Engineer: A cysteine sits on a helix in this site, surrounded by a mix of charged, polar and greasy side chains. It belongs to our target, a zinc finger Ogr/Delta-type domain-containing protein from Bacillota.

The target sequence: MRKNKKKGNNPSKMRCPYCGAPMILRSADGIYKDNSQHNTLYVCRNYPECDTYVRTRPGTAQPLGTPANRELRALRIQAHRCFDAIHQNGYMTKRDAYVWLAALLQAPQSQAHIGFLSEYSCRKVIDESTRMLQQYAQRAAIRSSKEALS

The starting design, a helical minibinder of 92 residues: DEELSNMLMVMFLVLSPKERNLVFGYLFLVKESGDKELIEKTKESALSKIDKAAKKFLKELKESGDEEADMIASMYKKPLKEFKKALKEASQ

Analyst: Every structure here is a computed model, and every binding effect is a prediction judged from such models, not a measurement. Each round makes one or more swaps in the parent sequence, meaning the best design so far, and is compared with it.

Engineer: The opening round is F12Y, in the binder's first helix. Is that bad news for predicted binding?

Analyst: Yes, predicted binding suffers badly. The binder's F12 rests against target Y91, L133 and A137, a largely nonpolar patch. Tyrosine keeps the ring but adds a hydroxyl, which is costly to bury without a partner. That may be the trouble, though the variant has no reliable bound structure to check it against.

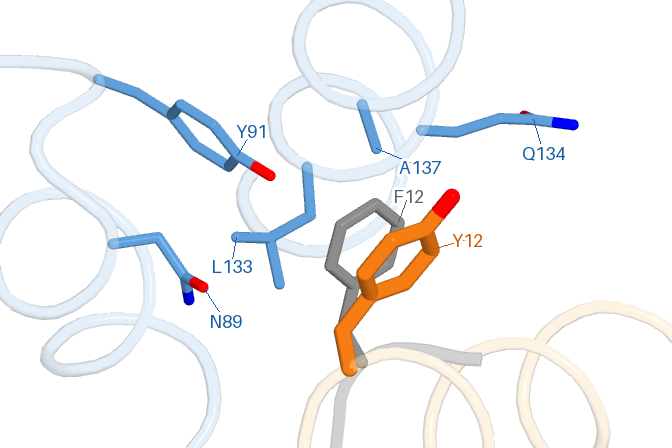
F12Y near target Y91, L133 and A137, with the old side chain gray, the new one orange and the target's residues blue. Throughout, dashed lines are the polar contacts of just the one model drawn; a bond that most other predictions lack is treated as absent in the text.

Engineer: Tell me whether E67S, in the loop before the binder's fourth helix, leaves modelled binding better or worse.

Analyst: Far worse. The binder's E67 lies against target Y32 and hydrogen bonds to the backbone of K33, while its own backbone bonds to target R70. With serine, the binder finds no convincing placement. I infer that a short, uncharged side chain serves poorly beside this basic part of the target.

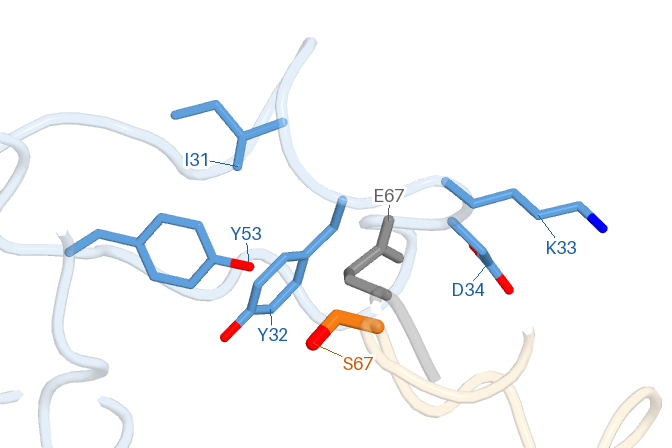
E67S beside target I31, Y32, K33 and Y53.

Engineer: Which direction does predicted affinity move with F24K+M75I?

Analyst: Steeply downward, and the docking becomes uncertain. F24, in the binder's second helix, touches target A141, and M75, in its fourth, lies across target A74 and Q78. Lysine puts a charge at a nonpolar contact, and isoleucine replaces a flexible chain with a shorter, branched one. Either could hurt, and this round can't separate them.

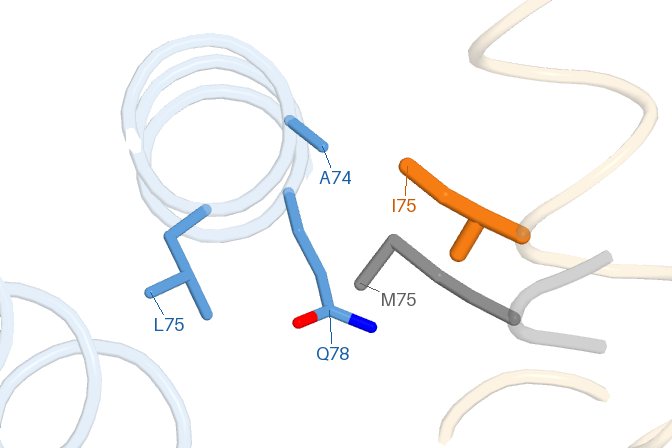
M75I with target A74, L75 and Q78.

Engineer: True or false: E68M, in the binder's loop, strengthens predicted binding.

Analyst: False; it comes out much weaker, with no dependable bound structure. The binder's E68 hydrogen bonds to target Y53, forms a salt bridge with R73, and nestles against R73, A74 and I77. Methionine offers similar length but no carboxylate, so the loss of those polar links is the likely cause.

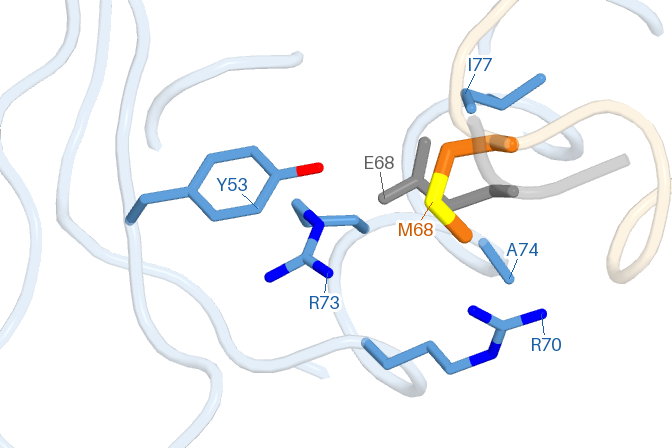
E68M among target Y53, R73, A74 and I77.

Engineer: Now F24M by itself. Does that spell trouble for binding?

Analyst: Yes, modelled binding is weaker. The binder's phenylalanine leans on target A141, whereas methionine makes no lasting contact. Farther off, the bond from binder E67's backbone to target R70 also disappears. Perhaps the rigid ring helps seat the binder in a way a flexible chain can't.

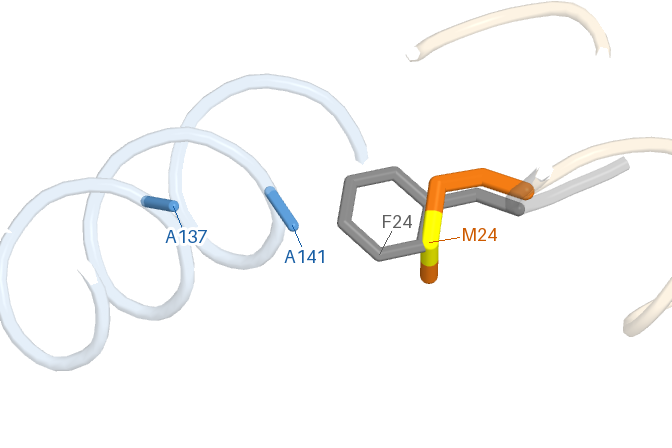
F24M near target A137 and A141.

Engineer: Does L13I+R20F leave the binder better or worse off than the parent sequence?

Analyst: Much worse off, by prediction. L13, in the binder's first helix, sits against target R81 and that cysteine, C82. R20, in its second helix, hydrogen bonds to target N89. Isoleucine branches closer to the backbone than leucine, and phenylalanine can't supply arginine's hydrogen bond. With both changed and no trustworthy structure, the blame stays unassigned.

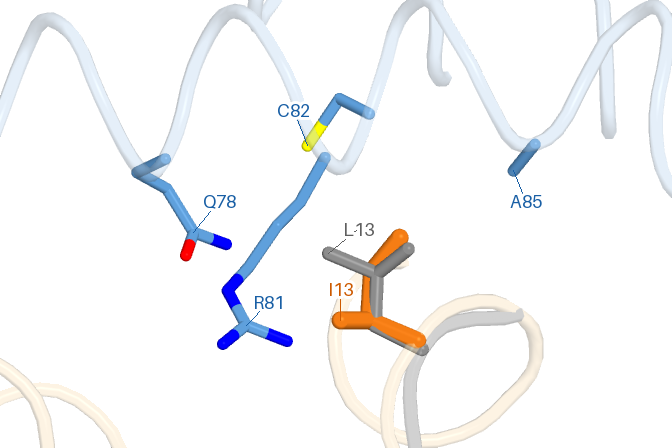
L13I with target Q78, R81, C82 and A85.

Engineer: Which way does expected affinity go with L13Y+F28V?

Analyst: Upward, and this becomes the parent sequence. Where the binder's leucine meets target R81 and C82, tyrosine covers C82, A85 and L133 and hydrogen bonds to T130. Its ring finds nonpolar surface and its hydroxyl finds a partner. In the binder's second helix, F28 gives up its contact with target L149, and valine only grazes S145. The tyrosine looks like the source of the gain, but this paired swap doesn't establish that.

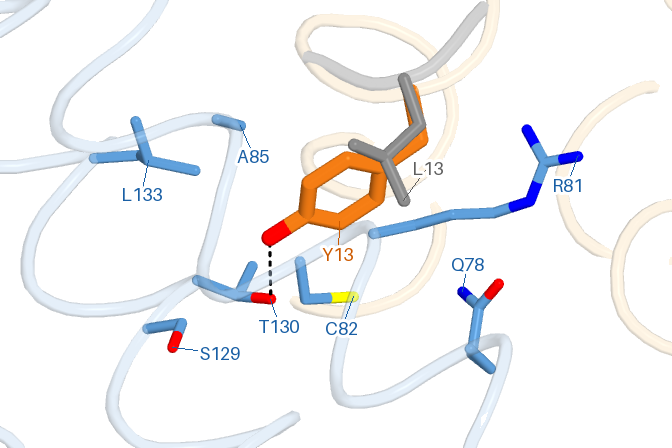
L13Y with target R81, C82, A85, T130 and L133.

Engineer: True or false: M9V+E32F improves modelled binding.

Analyst: False; it gets far weaker. In the binder's first helix, M9 only brushes target Q78, and valine loses even that. Binder position 32 has no steady hold on the target as either residue. Elsewhere, binder D66 and E68 gain salt bridges to target R81 and R70 respectively, while E67 loses its backbone bond to R70 and M75 leaves target Q78. The interface seems to shift, but the contacts don't reveal which swap is responsible.

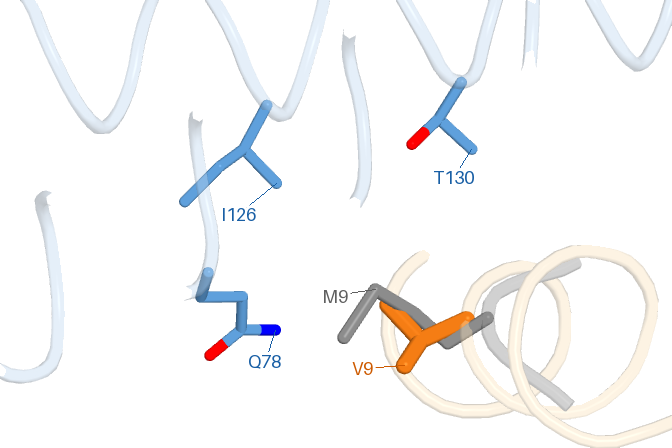
M9V near target Q78, I126 and T130.

Engineer: Is E67D bad news for the prediction?

Analyst: No, it's neutral news, and the parent sequence stays. The shorter aspartate gives up the contacts with target Y32 and K33, keeps the backbone bond to R70, and gains a salt bridge with R73. That looks like an even trade, suggesting that the binder needs an acid here more than it needs any particular partner for it.

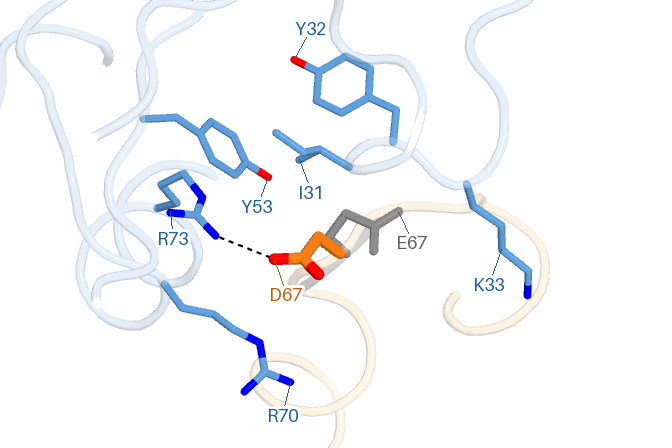
D67 and the original glutamate of the E67D swap, with target Y32, K33, R70 and R73.

Engineer: Tell me whether E67S, this time in the parent carrying L13Y+F28V, is predicted to bind better or worse.

Analyst: Far worse again, with no settled placement. Serine lacks both glutamate's reach toward target Y32 and K33 and the charge that lets aspartate pair with R73. Since either acid serves in the models, the carboxylate appears to be what this binder position needs.

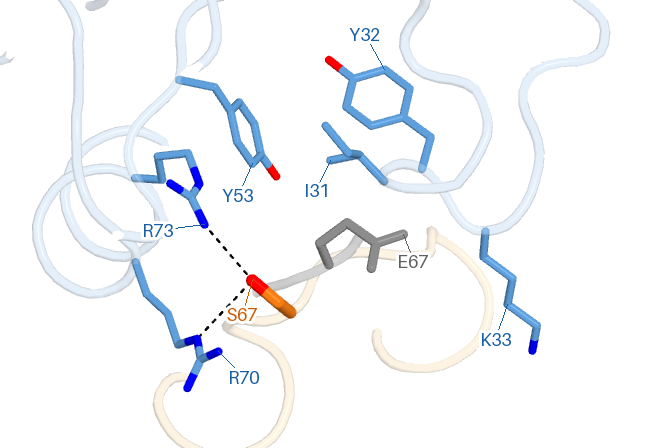
E67S with target Y32, K33, R70 and R73.

Engineer: Where does computed affinity head with L61D, in the binder's third helix?

Analyst: Sharply downward. The binder's L61 makes only glancing contact with target R81. An acid beside an arginine sounds attractive, yet the variant yields no credible complex. So slight a contact doesn't explain the drop. Leucine may support the binder's own fold, and aspartate is a poor helix former.

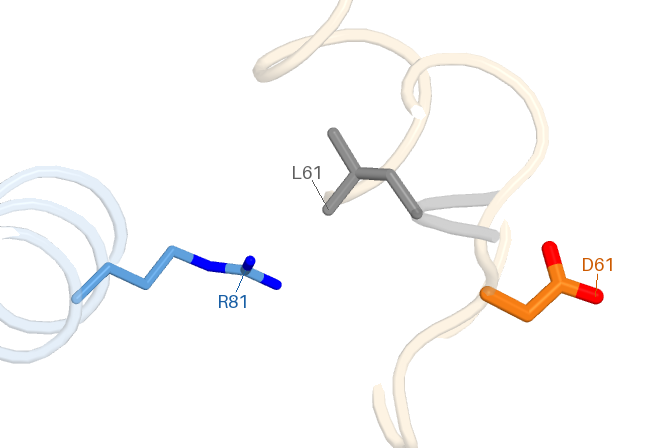
L61D near target R81, with the variant laid onto the earlier design's pose.

Engineer: True or false: F12Y+L61F gives tighter predicted binding.

Analyst: False; it is much weaker. In this parent, binder F12 lies against target L133, Q134 and A137, and tyrosine keeps only A137. Binder F61 does settle against target R81, but the pair still loses. F12Y's earlier result alone makes it the natural suspect, though L61F could contribute too.

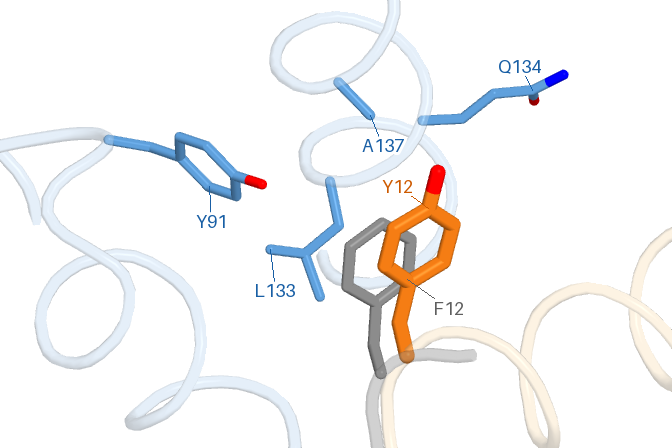
F12Y with target Y91, L133, Q134 and A137.

Engineer: Is M71I, in the binder's fourth helix, bad news?

Analyst: No, good news: predicted binding rises, and the swap joins the parent sequence. Methionine and isoleucine both rest on target R70, E71 and A74, so the contacts alone don't account for it. Possibly the stiffer isoleucine covers alanine and the nonpolar stems of those charged residues while giving up less freedom on binding.

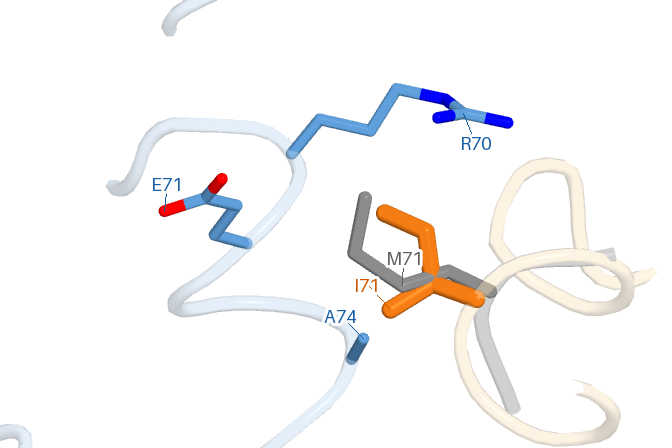
M71I against target R70, E71 and A74.

Engineer: Is modelled binding better or worse with Y13L, which restores the original leucine?

Analyst: Worse, so the tyrosine stays. Leucine holds on to target C82 but loses A85, L133 and T130, including the hydrogen bond. Nearby, binder L4 picks up target Q134, and binder F12 exchanges Q134 for Y91, without making up the difference. This round isolates position 13 and shows that tyrosine helps in its own right, probably through its longer reach and paired hydroxyl.

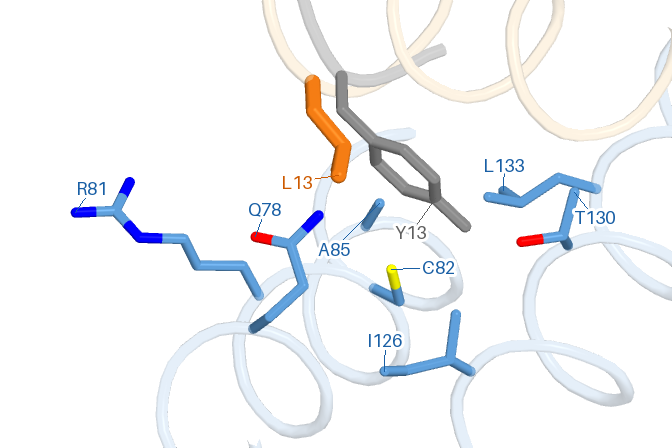
Y13L with target C82, A85, T130 and L133.

Engineer: Which direction does predicted affinity take with D66M, in the binder's loop?

Analyst: Upward, and it is carried forward. Both side chains touch target I77. Aspartate sets a charge against that greasy residue, whereas methionine offers a pliable nonpolar surface. The partner is unchanged, so I infer that the gain comes from better matched chemistry.

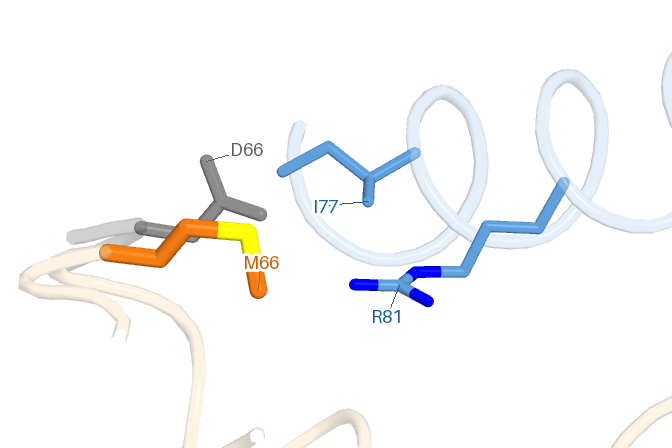
D66M beside target I77 and R81.

Engineer: Which design comes out best overall?

Analyst: The one carrying L13Y+F28V+D66M+M71I. It is predicted to bind far better than the start, and its interface is modelled with confidence.

Its sequence: DEELSNMLMVMFYVLSPKERNLVFGYLVLVKESGDKELIEKTKESALSKIDKAAKKFLKELKESGMEEADIIASMYKKPLKEFKKALKEASQ

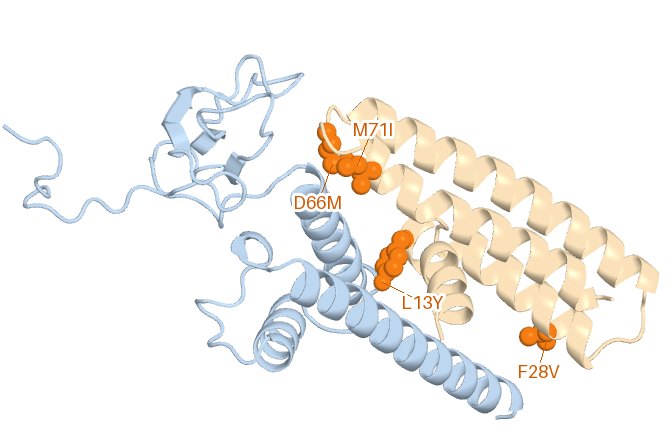
The whole final complex, with the target pale blue, the binder pale orange and the side chains that differ from the start as orange spheres.

Engineer: So what does this target want from a binder?

Analyst: The predictions favor nonpolar cover over its helices, with well-placed polar anchors. In the binder's first helix, that means phenylalanine at 12 against target L133, Q134 and A137, and tyrosine at 13 spanning C82, A85 and L133 with a hydrogen bond to T130. Binder L8 on target T130 and Q134, and binder R20 bonded to target N89, complete that side, though neither is tested alone.

In the binder's loop, they favor methionine at 66 against target I77, either acid at 67, and glutamate at 68 for target Y53 and R73. In its fourth helix, isoleucine is preferred at 71, while I72, M75 and Y76 line the target stretch from A74 to Q78, with Y76 hydrogen bonding to Q78. Binder D70 adds a salt bridge to target R70.

They argue against removing the acids at binder positions 67 and 68, adding a hydroxyl at 12, shrinking 13 to leucine, replacing the ring at 24 with methionine, or putting aspartate at 61. The same group can help in one place and hurt next door: in these models, a hydroxyl or a charge seems to pay only where its surroundings suit it.